The target was an SMI1/KNR4 family protein from Streptomyces, or possibly one domain of it. Its binding site combined a strongly acidic helix with a neighbouring patch of strands and loops rich in small side chains.

Target sequence: MMIGDKEGSPSMDALRRLMPPHEGAGEVVDWPRVERAWGLRFPTDFKEFAAVYGAGSMDSHLSLMVPEISAEGRPYGEMEEETLLAQDEWDDDAVAKPEGVTAGAESLLTWGVSAGADLLCWLAQDENPDLWPVVVRIHSKDEWVLYPCGMAEFLRRLIVDDFDDYPLSLELNSGHASPRFLTHAEQRRIRESGRNPWEGIID

The binder was a nanobody of 116 residues, starting from this sequence: EVQLVESGGGLVQAGGSLRLFCAASGFKIKYYRMAWLRQAPGKRREWVALIKKMGSAEYADSVKDRFTISRDNAKNTVSLQMNSLKPEDTAIYFCAREPFGEFDLWGQGTQVTVSS

Predicted complex (target, then binder):
């Protein structure tokens, strides 16, 4: 069979090379159930990220989340909480919004947070979630900046320093070209053994 | 300057109550998860309570139903109401902040002593 089985997103292929997942990374997510509870579909690259990496952190600087649902079948967990915070910040007149964006707060959906307290979101307006741009509340600047790319491409650009202006309040500290990604479960396992999960990474 | 300052500790008889306060300066607690931890003499520092950015709280089993953590973003403070205190609650209590996954700022602590 000659179907190049499925070319993964080029951005996800690049991520796997730049930031190889550790053994045991990745999560199995019941996307139909999650999407029904959340009332929206999630981007394809995000679903692939969850499958390959799962919820966890890059270099102790950036936390990446996977949607959860409560026992009552409602949006729940860190992603739900950070989305509510982002929506509150969007409604704050003191925080500058990107030019030309007329979206209401309900269009924000948070997928990541940084050590510098930045909120990494999609602007979830399009019916096709693969067209959602990234929008970041950059805490050090008190502003929202829109990036016309998806999450996987944003992460690729972050790792290779492909932004004119760095899009977070604190730079990733990858003393080498390959940042470490650890799931929350792996971080907990390492700490329970008495070690620092980020030892040797941020030297 | 970024700091956390605890207060409200003291000596109390078993069965009594205390309320601890943590005042933050140099940053807004709104953007952080906040926690109380404690360290008894000769023991490791242990987690007591955590309050998330939007106000939901989690507790260690040993203090569940006796302690209540709360936050006041307008006053930039976190508090810990401690009821039905036991001698094993004797410890230095620390306030800490957590941007995600790890605590990155600690107070100096306040002593709580519960006499039998």
């Amino acid at each position: 069979m000659m179907i190049g089985d499925k070319e993964g997103s080029p951005s996800m292929d690049a991520l796997r090379r730049l930031m190889p997942p550790h053994e045991g990374a990745g999560e199995v997510v019941d996307w139909p159930r999650v999407e029904r509870a959340w009332g929206l579909r999630f981007p394809t690259d995000f679903k692939e990220f969850a499958a390959v990496y799962g919820a966890g952190s890059m270099d102790s600087h950036l936390s990446l989340m996977v949607p959860e649902i409560s026992a009552e079948g409602r949006p729940y967990g860190e992603m739900e909480e950070e989305t509510l915070l982002a929506q509150d910040e969007w409604d704050d007149d003191a925080v500058a919004k990107p030019e030309g964006v007329t979206a209401g707060a309900e269009s924000l959906l948070t997928w990541g947070v940084s050590a510098g307290a930045d909120l990494l979101c999609w602007l979830a307006q399009d019916e096709n979630p693969d067209l959602w741009p990234v929008v970041v509340r950059i805490h050090s600047k008190d502003e929202w900046v829109l990036y016309p790319c998806g999450m996987a491409e944003f992460l690729r650009r972050l790792i290779v320093d492909d932004f004119d202006d760095y899009p977070l309040s604190l730079e990733l500290n990858s003393g080498h070209a390959s940042p470490r990604f650890l799931t929350h479960a792996e971080q907990r396992r390492i700490r329970e053994s008495g070690r620092n999960p980020w030892e040797g990474i941020i030297d | 300057e970024v700091q956390l300052v605890e207060s409200g500790g003291g000596l109390v008889q078993a069965g009594g109550s205390l309320r601890l306060f943590c005042a933050a300066s140099g940053f807004k607690i709104k953007y952080y998860r906040m926690a109380w931890l404690r360290q008894a003499p000769g023991k490791r520092r242990e987690w007591v309570a955590l309050i998330k950015k939007m106000g939901s709280a989690e507790y260690a089993d040993s203090v569940k139903d006796r302690f209540t953590i709360s936050r006041d973003n307008a006053k930039n403070t976190v508090s810990l109401q401690m009821n039905s205190l036991k001698p094993e609650d004797t410890a230095i209590y620390f306030c800490a902040r957590e941007p995600f996954g790890e605590f990155d700022l600690w107070g100096q602590g306040t002593q709580v002593t519960v006499s039998s």

Every structure and every effect on binding here came from computational prediction, not measurement. Residues are numbered sequentially along each chain, not by an antibody scheme.

All three binding loops met the target at the start. In CDR1, K30 and R33 formed salt bridges with the acidic helix, and Y31 lay near one end of it. In CDR2, K52, K53 and M54 sat along the same helix. In CDR3, F100 covered the strand patch and E102 paired with the target's R191. Each variant was made from, and compared with, the best design so far, called the parent.

## Variant 1: K28R

The first swap replaced a CDR1 lysine that had no lasting contact with the target. Predicted binding moved neither up nor down, and the starting design remained the parent. Arginine found no stable partner either, so one idle positive charge had apparently replaced another.

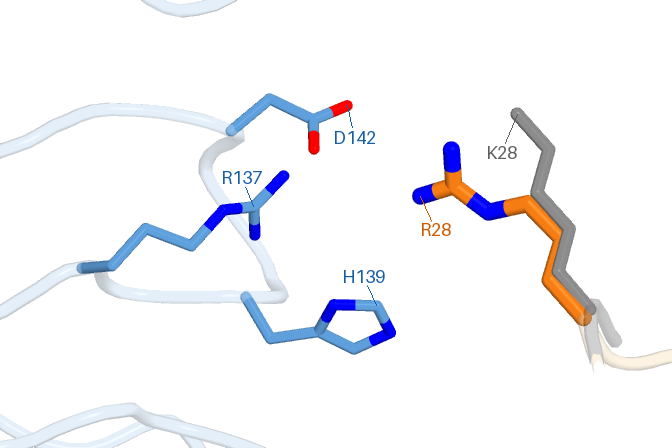
K28R, with the old side chain in gray, the new one in orange, and target residues R137, H139 and D142 in blue. In every panel, a dashed line is a polar contact in that particular model; a bond that most other predictions lack is treated as absent in the text.

## Variant 2: Y31F

Y31 in CDR1 hydrogen-bonded to the target's E89 and rested against E89 and H139. With its hydroxyl removed, predicted affinity improved, and Y31F was carried forward. Phenylalanine gave up the hydrogen bond but kept both neighbours and added the target's A117 and R137. A hydroxyl must shed water to enter an interface, and the plain ring probably settled in at lower cost.

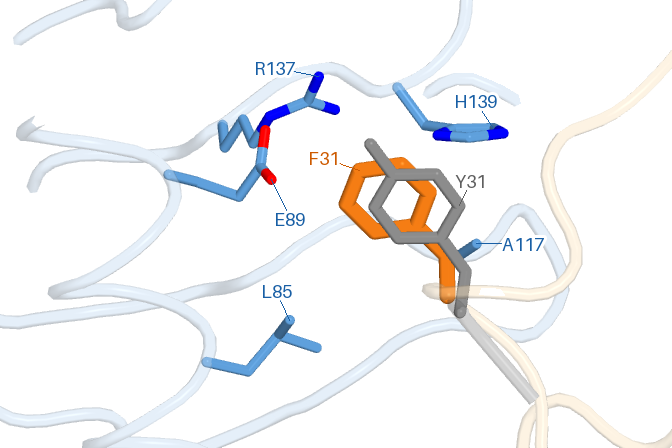
Y31F among target residues L85, E89, A117, R137 and H139.

## Variant 3: K52T

K52 in CDR2 leaned on the target's E81 without forming a salt bridge. The threonine variant was predicted to bind about as tightly as the parent and was not kept. T52 only grazed E81, and the binder's K30 lost its packing against target L85. Neither the length nor the charge of K52 seemed essential.

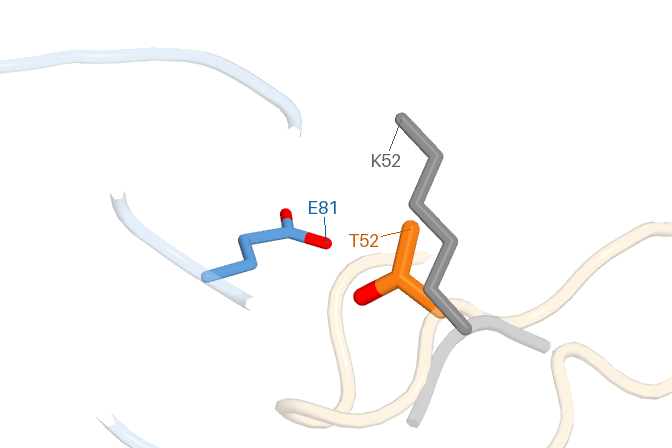
K52T beside the target's E81.

## Variant 4: K53Y

The next lysine, K53, made a backbone hydrogen bond with the target's E81, and both packed against and formed a salt bridge with E82. Tyrosine here severely impaired modelled binding and was dropped. The complex could not be modelled reliably, leaving no new contacts to interpret. Losing the charge pair and forcing a ring against the helix were plausible causes, but unconfirmed.

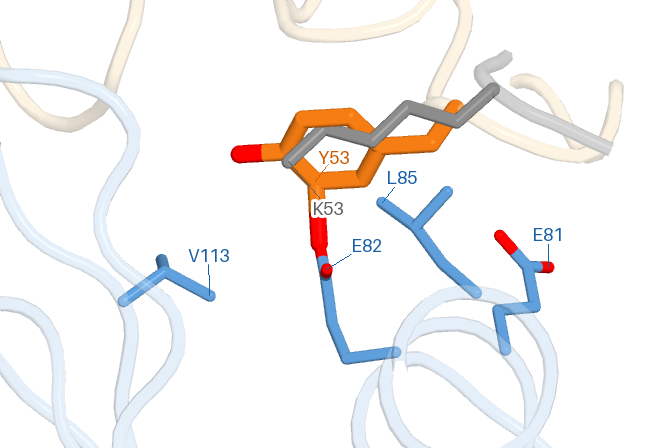
K53Y with target residues E81, E82, L85 and V113.

## Variant 5: Y32R/G101D

Y32 in CDR1 rested on the target's A117, while G101 in CDR3 had no regular partner. According to the model, the two swaps greatly decreased binding, so the parent stayed. R32 hydrogen-bonded to the backbone of target A115, D101 merely brushed residues including S60 and H184, and the binder's F100 lost target L62. An unpaired carboxylate near an acidic surface may have been costly, although the effects of the swaps could not be separated.

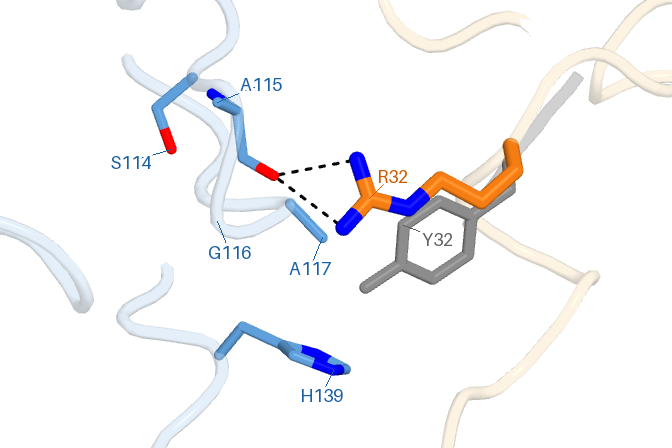
Y32R near target residues S114, A115, G116, A117 and H139.

## Variant 6: K52Y

This swap put an aromatic ring where K52 leaned on the target's E81. Afterwards the binder was expected to bind more loosely, and lysine was retained. Y52 made no lasting contact. Elsewhere, the binder's F31 gained target L85 while its F100 lost target V113. Since threonine had been tolerated, ring bulk was a likelier problem than the missing charge.

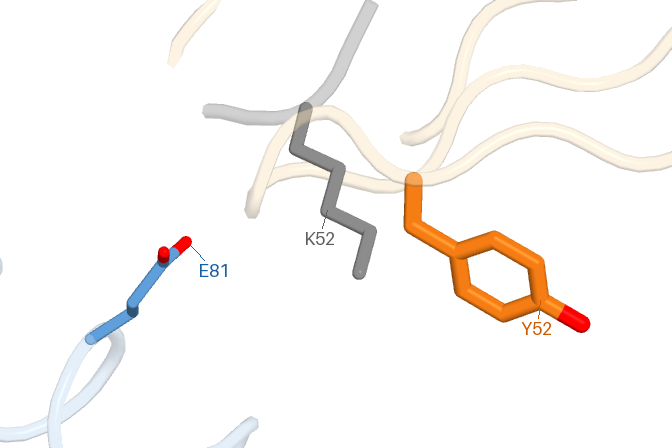
K52Y beside the target's E81.

## Variant 7: K28R/S56R

Neither K28 in CDR1 nor S56 in CDR2 touched the target consistently. With arginine at both positions, computed binding moved upward, and this variant became the parent. R28 formed a salt bridge with the target's D142, despite lying near the positive R137, and R56 lay against target Y76. The long side chains may have extended the interface at its edges. K28R alone had made no difference, which suggested a role for S56R or for the combination.

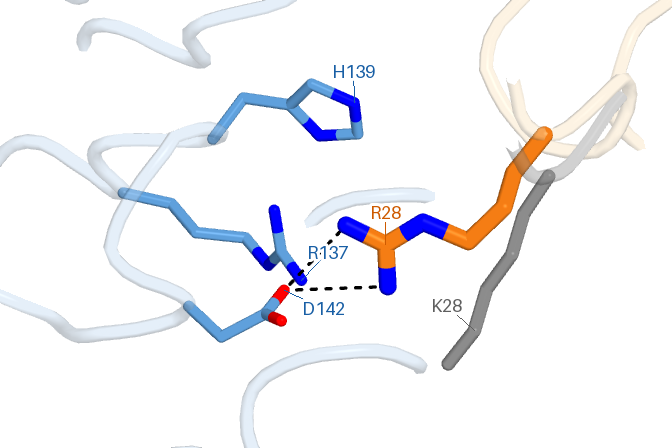
K28R with target residues R137, H139 and D142.

## Variant 8: R28Q/F100Y

R28 paired with the target's D142, and F100 in CDR3 spread across target residues S60 to S63 and V113 to A115. Predicted affinity worsened sharply, and neither swap was kept. Q28 only skimmed target H139, Y100 kept just S63 and A115, and the binder's K30 lost its salt bridge to target D88. The patch may have accommodated a hydroxyl poorly, but the lost charge pairs could also have explained the fall.

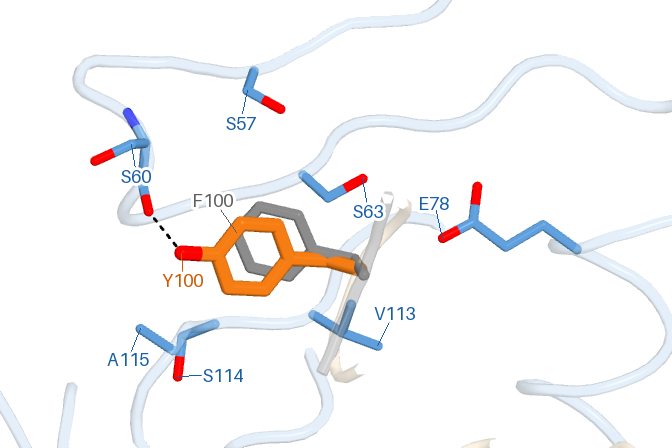
F100Y with target residues including S60, S63, E78, V113 and A115.

## Variant 9: P99H

P99 in CDR3 had no persistent contact with the target. The histidine variant was predicted to bind more tightly than the parent and replaced it. H99 hydrogen-bonded to the backbone of the target's S114 and A115 and packed against A115. Proline cannot donate a hydrogen bond, so the gain plausibly came from engaging backbone groups it had left unused. Removing its ring may also have relaxed the loop.

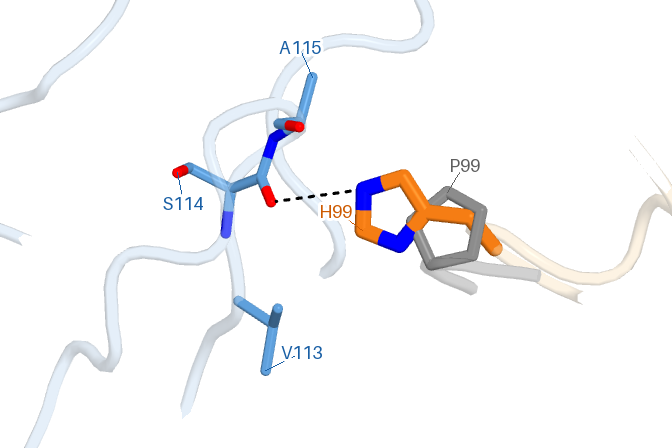
P99H beside target residues V113, S114 and A115.

## Variant 10: F31Y/R33D

In CDR1, F31 lay against the target's E89, R137 and H139, and R33 now formed a salt bridge with target E81. Together the swaps badly impaired modelled binding and were discarded. Y31 regained its hydrogen bond to E89, but D33 had no stable contact. The binder's K53 lost its hold on E81 and its R28 lost D142, although its R56 picked up E81. Charge reversal beside the acidic helix was a likely cause, alongside the return of the less favored tyrosine.

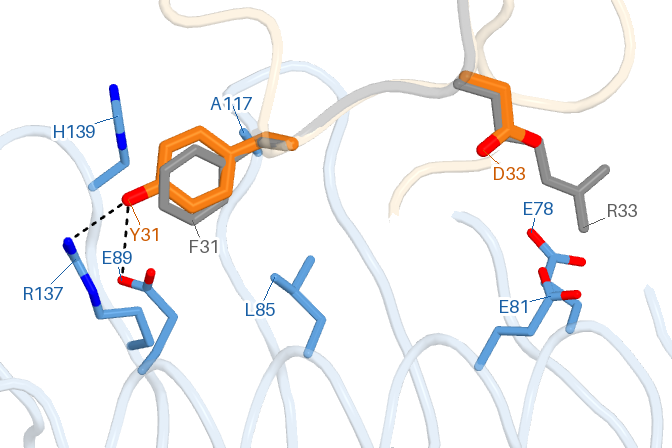
F31Y/R33D with target residues including E78, E81, E89 and H139.

## Variant 11: Y32Q/E102D

Y32 in CDR1 by now only grazed the target's A117, while E102 in CDR3 paired with target R191. In the model, these swaps greatly decreased binding, and the parent stood. Q32 made no lasting contact, D102 kept the salt bridge, and the binder's H99 lost its hydrogen bond to target A115. Such modest changes did not fully explain the drop. Both variants that replaced Y32 fared badly, so its ring might have supported the loops, but it was never swapped alone.

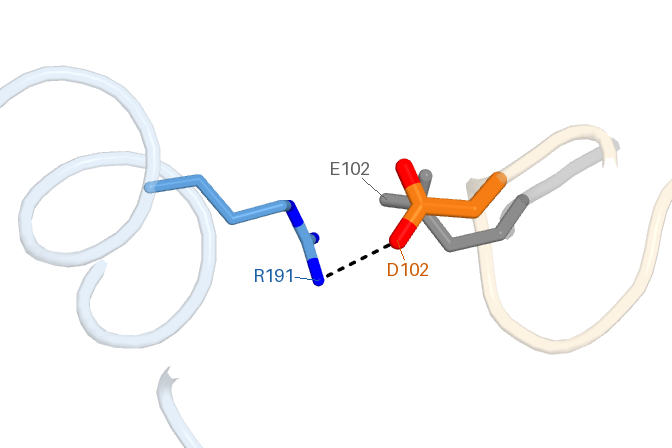
E102D beside the target's R191.

## Variant 12: K52R/K53A

Both CDR2 lysines touched the target's E81, and K53 also formed the salt bridge with E82. After these swaps, the binder was expected to bind far more loosely, so both lysines stayed. R52 gained a salt bridge to E81, but A53 scarcely reached the helix, and the binder's H99 again lost its hydrogen bond to target A115. Taken with K53Y, this suggested that a positive charge next door could not stand in for K53.

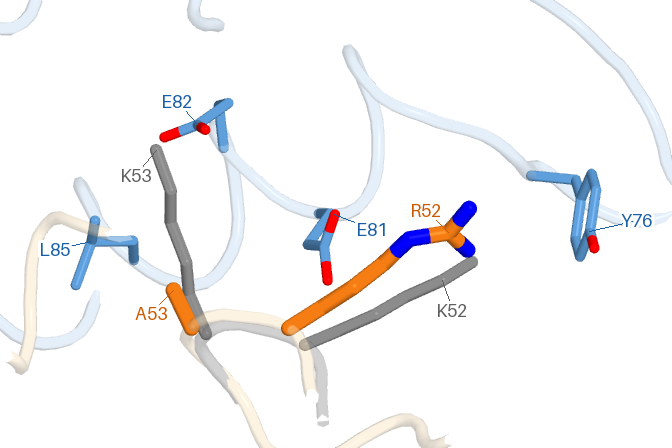
K52R/K53A with target residues Y76, E81, E82 and L85.

## Variant 13: F100L/G101H

In CDR3, F100 covered the strand patch, while G101 still lacked a partner. With leucine and histidine in their places, computed binding rose, and both swaps passed into the parent. L100 covered less, retaining the target's H61, V113, S114 and A115. H101 packed against and hydrogen-bonded to target E78 and H184. Those new interactions may have driven the gain, perhaps with the smaller leucine making room, but neither swap was tested alone.

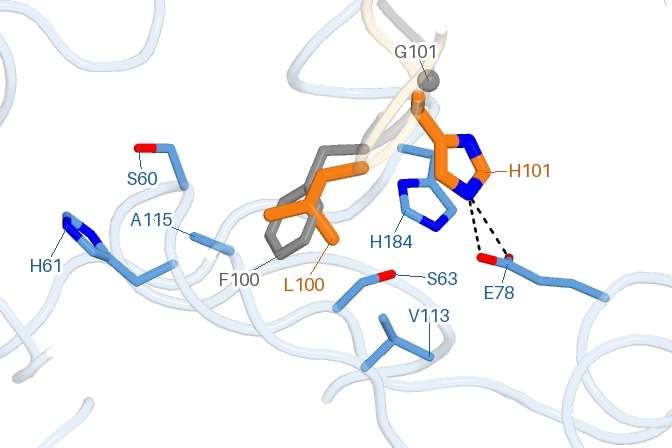
F100L/G101H with target residues including H61, E78, V113, A115 and H184.

## Variant 14: R56S

In this parent, R56 in CDR2 formed a salt bridge with the target's E80. On its return to serine, predicted affinity was maintained, and the parent kept arginine. S56 had no regular contact, so the bridge seemed worth little, as is common for charge pairs exposed to water. This also cautioned against crediting R56 alone for the gain in variant 7.

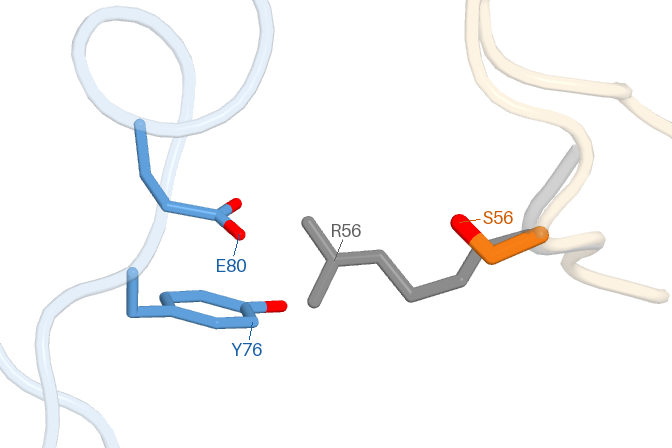
R56S near target residues Y76 and E80.

## Variant 15: L100G/E102F

L100 sat on the strand patch, and E102 paired with the target's R191. This pair of CDR3 swaps impaired modelled binding and was set aside. G100 made only glancing contacts, while F102 lay against R191 without a salt bridge. The binder's Y32 and H99 found new hydrogen bonds to the target backbone, though H99 lost the one to S114. These apparently could not offset the missing nonpolar side chain, the missing charge, or both.

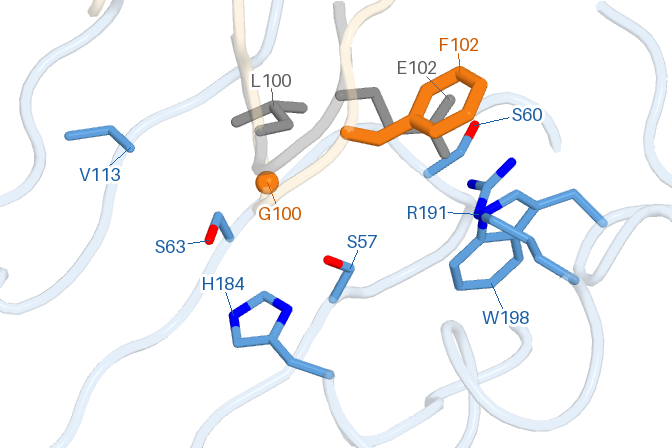
L100G/E102F with target residues including S63, V113, H184, R191 and W198.

## Variant 16: K30W/L100M

K30 in CDR1 rested on the target's L85 and formed salt bridges with D88 and E89, while L100 occupied the strand patch. According to the model, the swaps decreased binding, and the parent was unchanged. W30 only brushed L85 and E89, whereas M100 still packed broadly, on target S60 to S63 and A115. The lost salt bridges were the likelier cause, though methionine could have contributed.

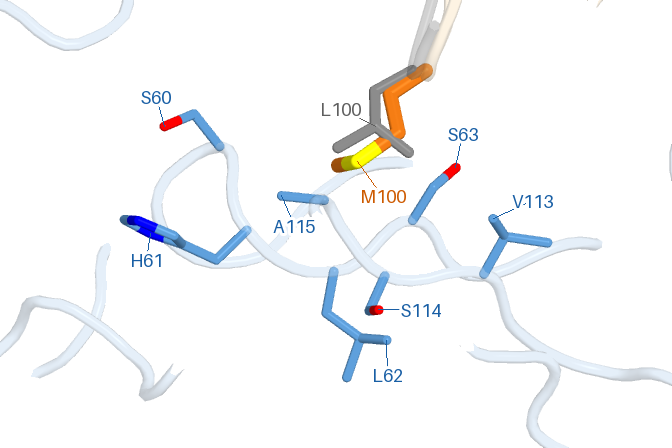
L100M with target residues S60 to S63 and V113 to A115.

## Variant 17: K52L/R56P

In CDR2, K52 leaned on the target's E81 and R56 paired with target E80. The K52L/R56P variant was predicted to bind about as tightly as the parent and was not adopted. Leucine preserved the packing on E81, while proline made no lasting contact. Even beside an acidic helix, these two positive charges appeared dispensable.

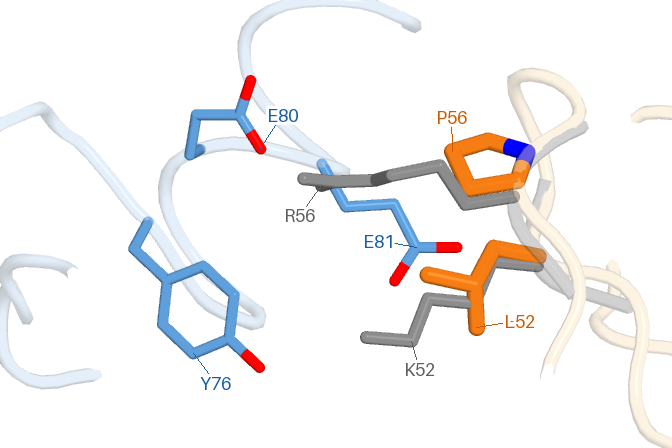
K52L/R56P near target residues Y76, E80 and E81.

## Variant 18: R56Y

Here tyrosine replaced the CDR2 arginine that paired with the target's E80. The binder was expected to bind much as before, and the parent stayed. Y56 found no stable partner. Like serine and proline, it suggested that this position contributed little in this parent.

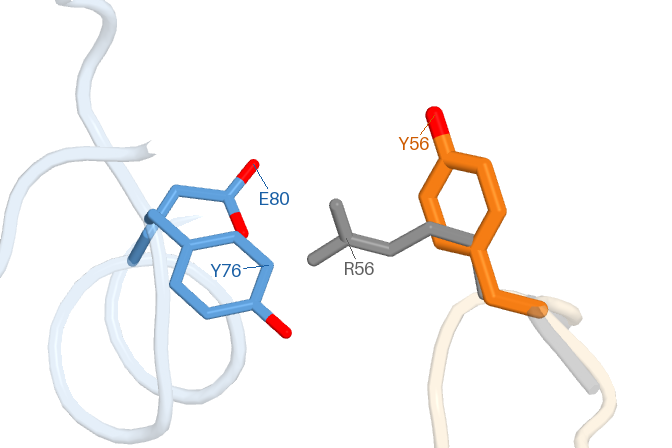
R56Y near target residues Y76 and E80.

## The final design and what the target favored

The best design was variant 13, carrying K28R/Y31F/S56R/P99H/F100L/G101H. Its predicted binding was far better than that of the starting design, and its interface was modelled with confidence.

Final sequence: EVQLVESGGGLVQAGGSLRLFCAASGFRIKFYRMAWLRQAPGKRREWVALIKKMGRAEYADSVKDRFTISRDNAKNTVSLQMNSLKPEDTAIYFCAREHLHEFDLWGQGTQVTVSS

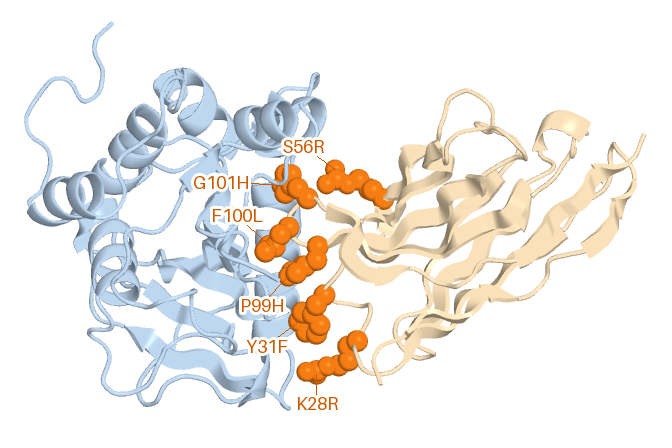
The whole final complex, with the target in pale blue, the binder in pale orange, and side chains that differ from the start as orange spheres.

Along the acidic helix, the predictions favored positive charges at particular binder positions: K53 facing target E82, R33 facing E81, and K30 facing D88 and E89. The evidence was strongest for K53, since the others were changed only in pairs. Nearby, binder position 31 did better with phenylalanine than with tyrosine. The binder's M54 covered target L84 and L85 but was never varied, and its R28 reached target D142 with uncertain benefit.

In CDR3, the predictions favored a nonpolar side chain at position 100 on the strand patch, flanked by hydrogen-bonding residues: H99 for the backbone of target S114 and A115, and H101 for target E78 and H184. The best design also kept the binder's Y32, and its E102 opposite target R191.

The predictions argued against replacing K53 or putting tyrosine at binder position 52. Less directly, paired swaps warned against acids at 33 or 101, tryptophan at 30, and tyrosine or glycine at 100. Position 56 accepted very different residues, and position 52 needed no charge, so complementing this target appeared to depend more on where the charges sat than on how many there were.